Researcher: The target is a PucR C-terminal helix-turn-helix domain-containing protein from a Chloroflexota bacterium: MSDTRYLAIAFSSRIANGNLRTAVTAAAPPDAKVVRTRSDVVAAVFEVEEDVDARSEGERLRRRVSKDADDDELSVAVSGPKRGATGAHLALLQAEQAVSLARTNGGKAKTTHFEDLGSYRFVLGQPESDIEAFAERVLGPLADDDRYADLVRTLEAYLKLHGSVNGVARELYLHRNTVRQRLRRIGQLTGAKLSSSDDRLALQLALLGRQALERIAS

The starting design is a 65-residue minibinder: DILKKELKKYGLSDDYEKYEKGFKKFAKSLNVTYDDMIKAFSTGNSFFKRSFLNLAEQFKDEIKN

Predicted structure:
């Protein structure tokens, strides 16, 4: 039971709406669990051997489903193999999030692996409501209020440039004093201490999570 | 060593050097120091702990065989 390996493959199409689940069910192994996870996403989870080539399986199914569903821009993502029922659940979540991210970011007509997502892998693989709650707790008003967009850009530059006030000033075409004022305001709104490495890491992850959620929703 | 302690807590202490290599590469991609990232996992809330486990599992697969 705990040694069973599962692969998850998620398919996204915005034009094959009525046919997608049927095409996926026909292409997947007969024992696969097939579920619609979003209006434009169907995922299949099935048992595999540990040495399966996940990308090859994803691409094979992508071509088959693309033809059957008449969508030559079908996006596919894979996760796994992973162990046991907990692993199957995680693989499903990862694949579904990966296809949702990739379909708006160069993943059309391709098979993406969750491993291809770079830094997003740190915040994804968790329920999106938990990612959102974390980002809101850390960023406070910065998370959802467009009035603070300049502060968010300043914070992003500050973290990217490893805390260089001079670097941020150059990148944003601002005087150093303006950058310092914005950083002070960011601290007031978030409660974070930018001198604290723990707080900077939390801010970085919250911004990354917010960015991931925006891309998934778009 | 914080990484060893966390890996041992979850039964992942084999191949420590390969996990260390994976986490160091990931910290670089996030523009944070490795020590800060690992410290956050050990003292962090459930979000950080889930993130750690997901990444450790992924690096385990990359290490494989």
């Amino acid at each position: 039971m705990s040694d069973t390996r599962y692969l998850a493959i998620a398919f996204s199409s915005r034009i094959a709406n009525g046919n997608l689940r049927t095409a996926v069910t026909a292409a997947a192994p007969p024992d696969a669990k097939v579920v619609r996870t979003r209006s434009d996403v169907v995922a299949a989870v099935f048992e595999v051997e540990e040495d399966v080539d996940a990308r090859s399986e994803g691409e094979r199914l992508r071509r088959r489903v693309s033809k059957d569903a008449d969508d030559d821009e079908l996006s596919v993502a894979v996760s796994g193999p992973k162990r046991g029922a907990t692993g199957a659940h995680l693989a499903l979540l990862q694949a579904e999030q990966a296809v949702s991210l990739a379909r708006t970011n160069g993943g059309k007509a391709k098979t993406t692996h969750f491993e291809d997502l770079g830094s997003y892998r740190f915040v994804l693989g968790q329920p999106e409501s938990d990612i959102e709650a974390f980002a809101e707790r850390v960023l406070g008003p910065l998370a959802d209020d467009d009035r603070y967009a300049d502060l968010v850009r300043t914070l992003e530059a500050y973290l990217k440039l490893h805390g260089s006030v001079n670097g941020v000033a150059r990148e944003l075409y601002l005087h150093r004093n303006t950058v310092r004022q914005r950083l002070r305001r960011i601290g007031q709104l978030t409660g974070a201490k930018l001198s604290s490495s723990d707080d900077r890491l939390a801010l970085q992850l919250a911004l990354l999570g917010r960015q991931a959620l925006e891309r998934i929703a778009s | 060593d914080i990484l060893k302690k966390e890996l041992k807590k979850y039964g992942l202490s084999d191949d420590y050097e390969k996990y260390e290599k994976g986490f160091k590469k990931f910290a670089k991609s996030l523009n944070v120091t490795y020590d800060d990232m690992i410290k956050a996992f050990s003292t962090g809330n459930s979000f950080f702990k889930r993130s750690f486990l997901n990444l450790a599992e992924q690096f385990k697969d990359e290490i494989k065989n």

Where do they meet?

Modeller: The structures are predictions, and every outcome is inferred from them, with nothing measured. Binder helices 2, 3 and 4 gather around target Phe122. Nearby, the target offers hydrophobic Val123, Ile131, Phe134, Leu201 and Leu205, bordered by charged Arg121, Asp130 and Asp198.

Researcher: What does F47Y do in helix 4?

Modeller: The mutant ranks far worse than the start. Binder Phe47 rests against target Val123, Gln126, Ile131 and Phe134, whereas with tyrosine the binder cannot be placed reliably. The added hydroxyl probably suits this largely hydrophobic patch poorly.

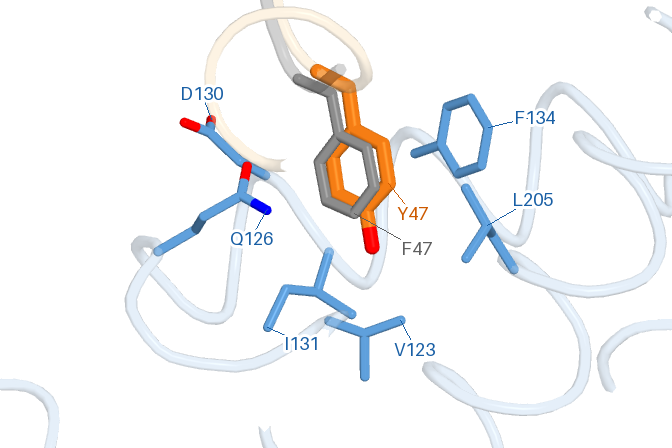
F47Y beside target Val123, Gln126, Ile131 and Phe134, with the old side chain gray, the new one orange and target residues blue. Each close-up shows one of several predicted models, with close polar atoms joined by dashes; only those that persist from model to model count as bonds in the text.

Researcher: And R50Y, a turn further along?

Modeller: Predicted affinity is lower than at the start. Binder Arg50 lies against target Gln126 and forms a salt bridge with Asp130. Tyrosine cannot supply that charge, which may matter, but the mutant's position is too uncertain to show its contacts.

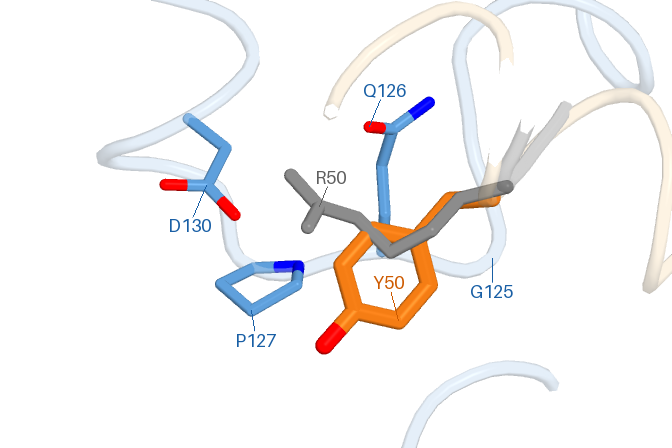
R50Y near target Gln126 and Asp130.

Researcher: What about F26E+S29E in helix 2?

Modeller: It ranks better and becomes the best design so far. Binder Phe26 lies across target Gly118, Ser119, Arg121 and Phe122; Glu26 keeps the Phe122 contact and forms a salt bridge with Arg121. Binder Glu29, like the serine, hydrogen-bonds to target Ser119, and also meets Gly118. Elsewhere, binder Asn31 gains hydrogen bonds to target Lys160 and His162, while binder Arg50 loses its salt bridge. Pairing with Arg121 plausibly helps, though neither substitution is isolated.

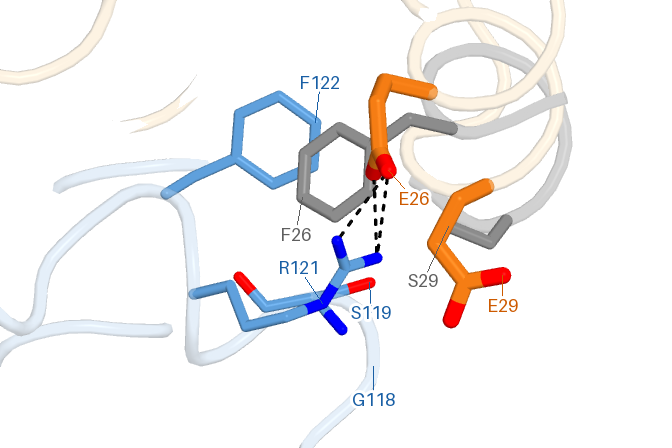
F26E+S29E with target Gly118, Ser119, Arg121 and Phe122.

Researcher: With those glutamates kept, how does F47M fare?

Modeller: The modelled interaction gets weaker. Methionine still reaches target Val123 and Phe134 but loses Gln126 and Ile131, suggesting that a flexible chain fills this patch less well than a phenyl ring.

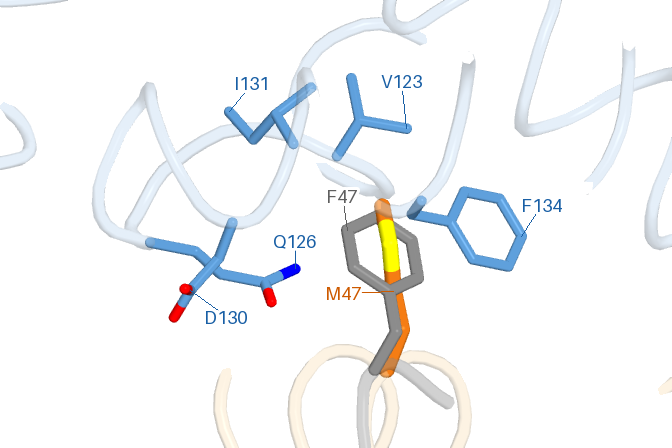
F47M among target Val123, Gln126, Ile131 and Phe134.

Researcher: And E26A+E29Y?

Modeller: This ranks far worse, with no dependable placement. Binder Ala26 cannot form the salt bridge to target Arg121, and Tyr29 brings bulk where glutamate meets target Gly118 and Ser119. Either could be responsible.

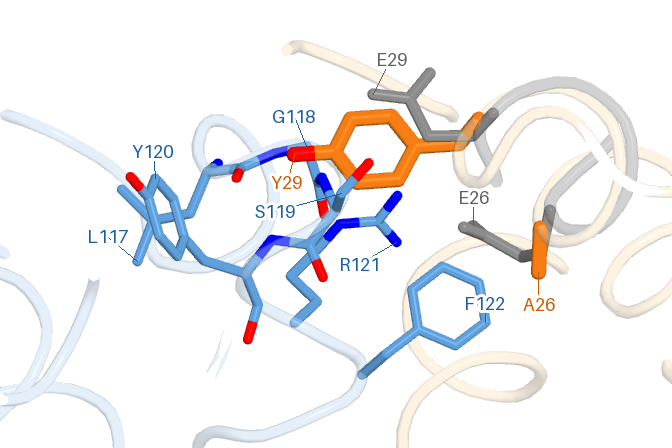
E26A+E29Y laid onto the earlier design's pose, near target Gly118, Ser119, Arg121 and Phe122.

Researcher: What happens with E26F+N31D?

Modeller: The ranking is about the same, so neither is kept. Binder Phe26 touches target Phe122, and Asp31, in the binder's loop, retains target His162 but loses the Lys160 backbone bond. The binder shifts, and its Glu29 takes over the salt bridge to target Arg121, perhaps compensating for Glu26.

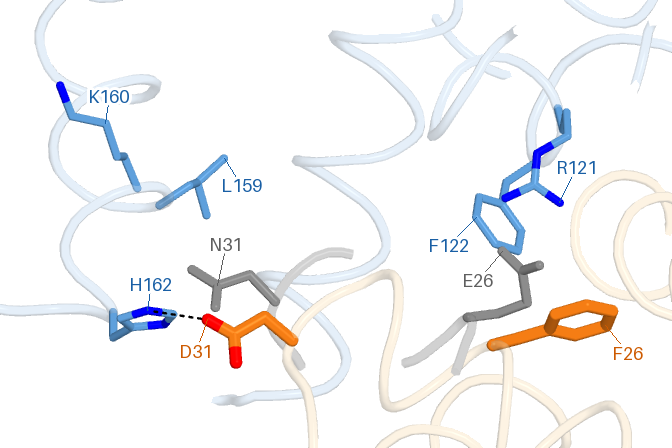
E26F+N31D with target Arg121, Phe122, Lys160 and His162.

Researcher: And M37L in helix 3?

Modeller: Predicted affinity is higher, making this the best design so far. Methionine only grazes target Phe122 and Leu201, and leucine just brushes Leu201, so the contacts do not explain the gain.

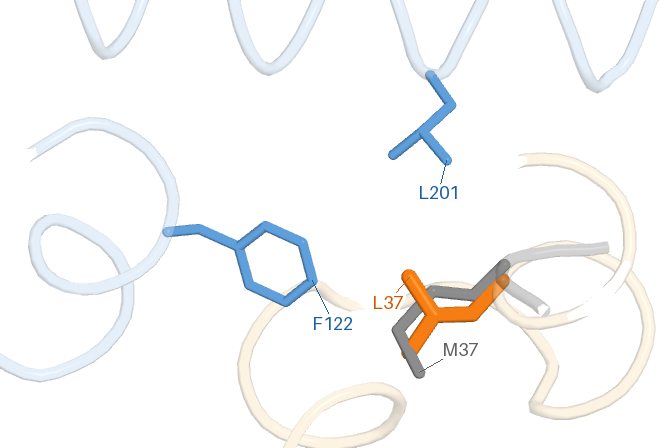
M37L beside target Phe122 and Leu201.

Researcher: Carrying Leu37 forward, what does N45A do?

Modeller: It ranks worse. This binder loop residue goes from faint contact with target Phe134 and Arg137 to faint contact with Arg137 alone. So small a difference leaves the cause unclear.

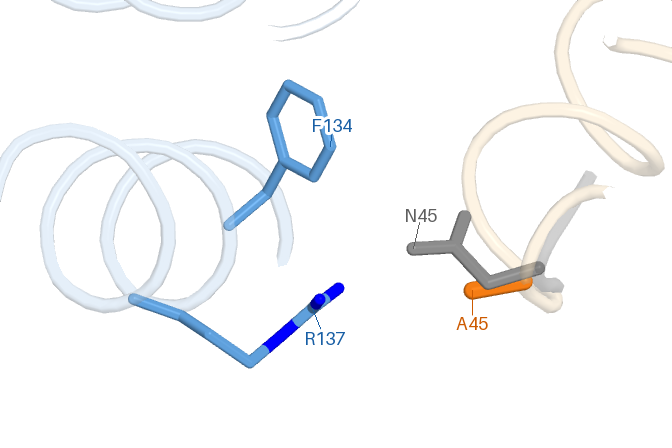
N45A near target Phe134 and Arg137.

Researcher: How about E29S+D61Y?

Modeller: The modelled interaction weakens. Binder Ser29 still hydrogen-bonds to target Ser119 but loses Gly118. In helix 4, binder Asp61 forms a salt bridge with target Arg83, whereas tyrosine merely leans on it. Binder Ser51 also loses its hydrogen bond to target Gln126. Any of these losses might contribute.

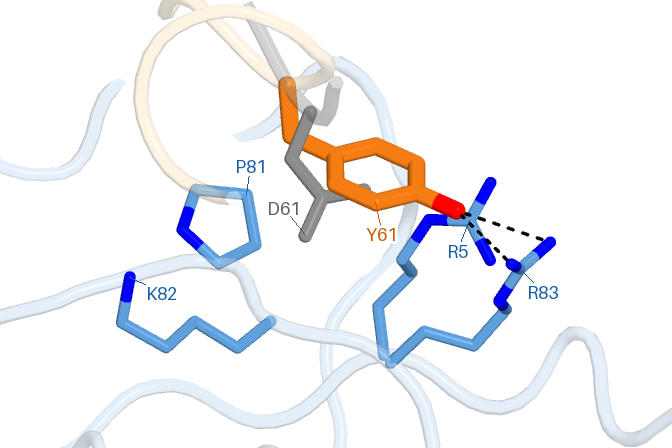
D61Y near target Pro81, Lys82 and Arg83.

Researcher: And F47Y+Q58R?

Modeller: Predicted affinity is far lower, and no trustworthy arrangement emerges. Tyrosine again replaces the binder's well-packed Phe47, which may be explanation enough. Binder Gln58 only skims target Lys82, Glu115 and Arg121, and the effect of arginine there cannot be separated.

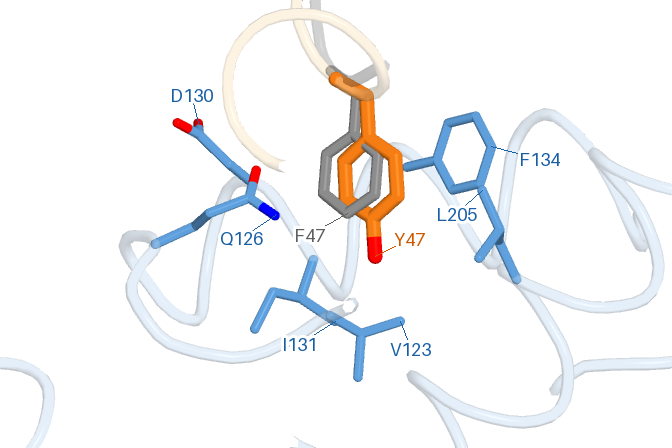
F47Y among target Val123, Gln126, Asp130, Ile131 and Phe134.

Researcher: What comes of E57Q+Q58S in helix 4?

Modeller: It ranks about level with the best design so far, which stays. Binder residue 57 loses its light touch on target Lys82 and Leu90, while Ser58 gains a hydrogen bond to target Glu115, without evident net benefit.

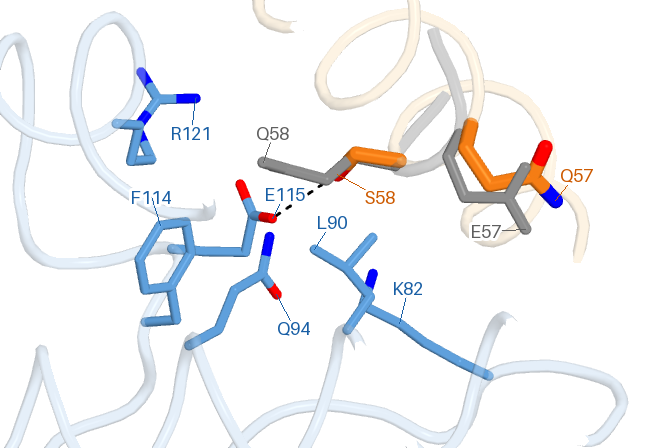
E57Q+Q58S with target Lys82, Leu90, Glu115 and Arg121.

Researcher: And E26S+L30K in helix 2?

Modeller: The mutant ranks far worse, and its placement is unresolved. Binder Leu30 nestles against target Phe122 and Leu205, where burying a lysine would probably be costly. Serine also removes the charge that pairs with target Arg121, so the blame may be shared.

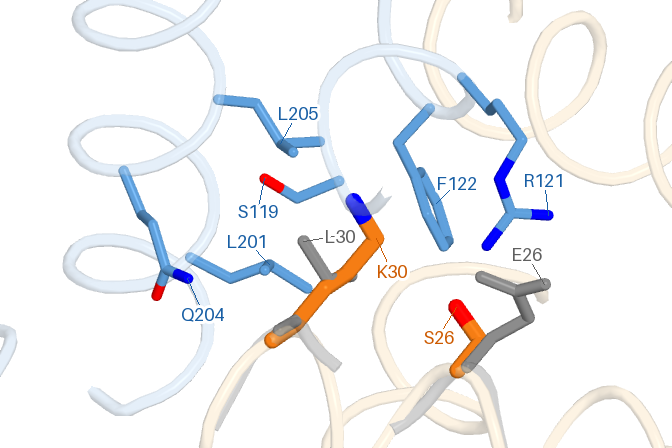
E26S+L30K laid onto the earlier design's pose, near target Arg121, Phe122 and Leu205.

Researcher: What does E57Q do alone?

Modeller: Predicted affinity is essentially unchanged, and Glu57 stays. Glutamine makes no lasting target contact, so the glancing contacts with target Lys82 and Leu90 seem dispensable here.

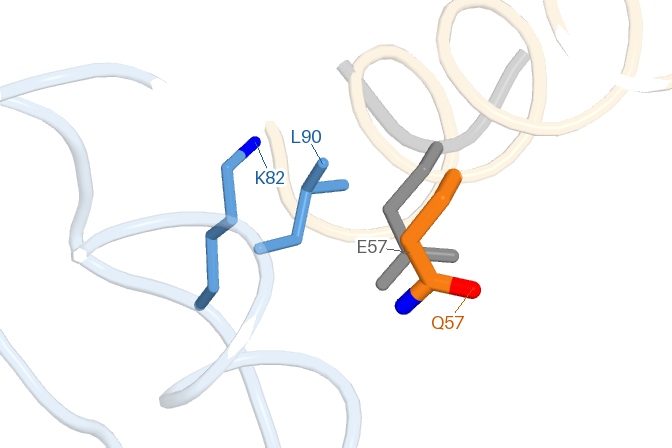
E57Q near target Lys82 and Leu90.

Researcher: And E26K+L55W?

Modeller: The modelled interaction gets much weaker, leaving no reliable pose. Binder Lys26 may repel target Arg121, which glutamate attracts, and tryptophan may be too large where binder Leu55 meets target Phe122. The pair cannot distinguish these possibilities.

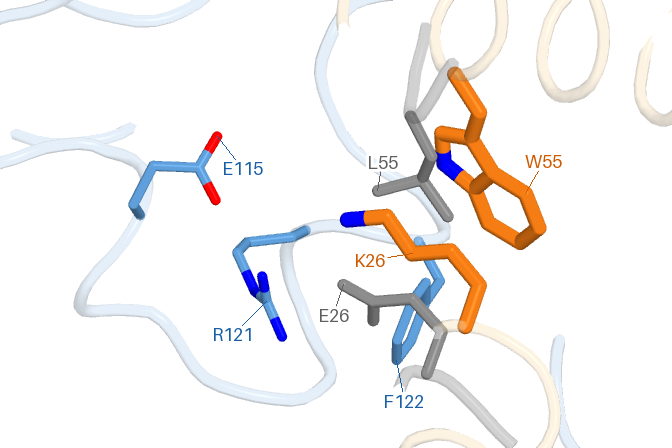
E26K+L55W with target Glu115, Arg121 and Phe122.

Researcher: How does E29R+F47L compare?

Modeller: It ranks far worse, and its contacts cannot be read with confidence. Leucine may underfill the patch around target Ile131 and Phe134. Arginine reverses the binder's charge beside target Gly118 and Ser119, not far from Arg121, and could also hurt.

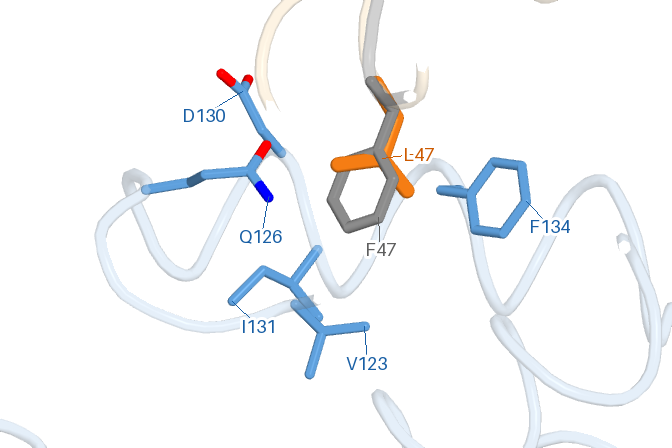
F47L among target Val123, Gln126, Ile131 and Phe134.

Researcher: What about A40L+Q58E?

Modeller: The modelled interaction gets stronger, giving a new best design so far. In helix 3, binder Ala40 scarcely reaches target Asp198 and Leu201, whereas leucine settles against Phe122 and Leu201. Binder Glu58 turns a marginal contact with target Arg121 into a salt bridge, and binder Phe41 now meets target Phe122. Fuller packing and charge pairing may both help, but their shares are unknown.

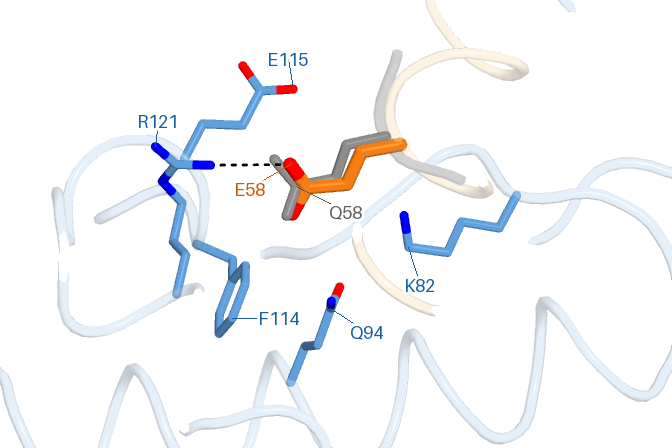
Q58E near target Lys82, Glu115 and Arg121.

Researcher: On that design, what does K21E+K60Y do?

Modeller: Predicted affinity is far lower. Neither binder position, in helices 2 and 4 respectively, holds a steady target contact before or after. Binder Glu62 comes near the like-charged target Glu115, and binder Glu57 leaves target Leu90, but these changes hardly explain so large a drop.

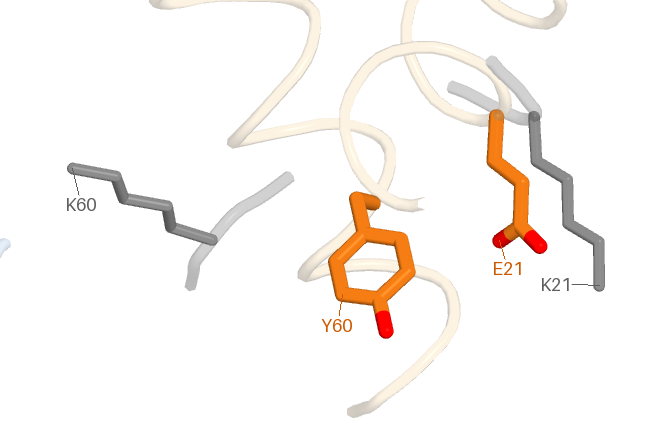
K21E+K60Y with the old binder laid onto the new pose and no target residue close enough to draw.

Researcher: Which design is best overall?

Modeller: The one carrying F26E+S29E+M37L+A40L+Q58E, which ranks far better than the start and has a confidently predicted interface: DILKKELKKYGLSDDYEKYEKGFKKEAKELNVTYDDLIKLFSTGNSFFKRSFLNLAEEFKDEIKN

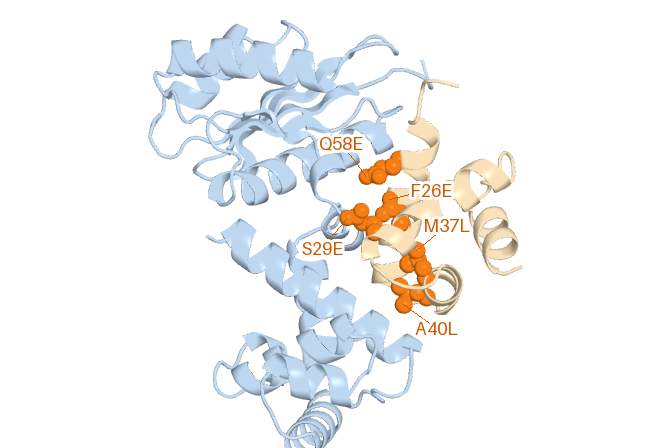
The final complex, with the target pale blue, the binder pale orange and side chains that differ from the start as orange spheres.

Researcher: What does this target want from a binder?

Modeller: The predictions favor hydrophobic side chains around target Phe122, supplied by binder Leu30, Leu37, Leu40, Phe41 and Leu55, and a phenylalanine at binder position 47 against target Val123, Ile131 and Phe134. They also favor acidic partners for target Arg121, here binder Glu26 and Glu58, with Glu29 beside target Ser119, although that evidence comes from paired substitutions. Binder Arg50 is preferred over tyrosine beside target Gln126, and Asn45 over alanine in the loop.

They disfavor tyrosine or methionine at binder position 47. With less certainty, since other substitutions accompany them, they also argue against leucine there, lysine at 26 or 30, tryptophan at 55, and giving up the salt bridge to target Arg121 without a replacement.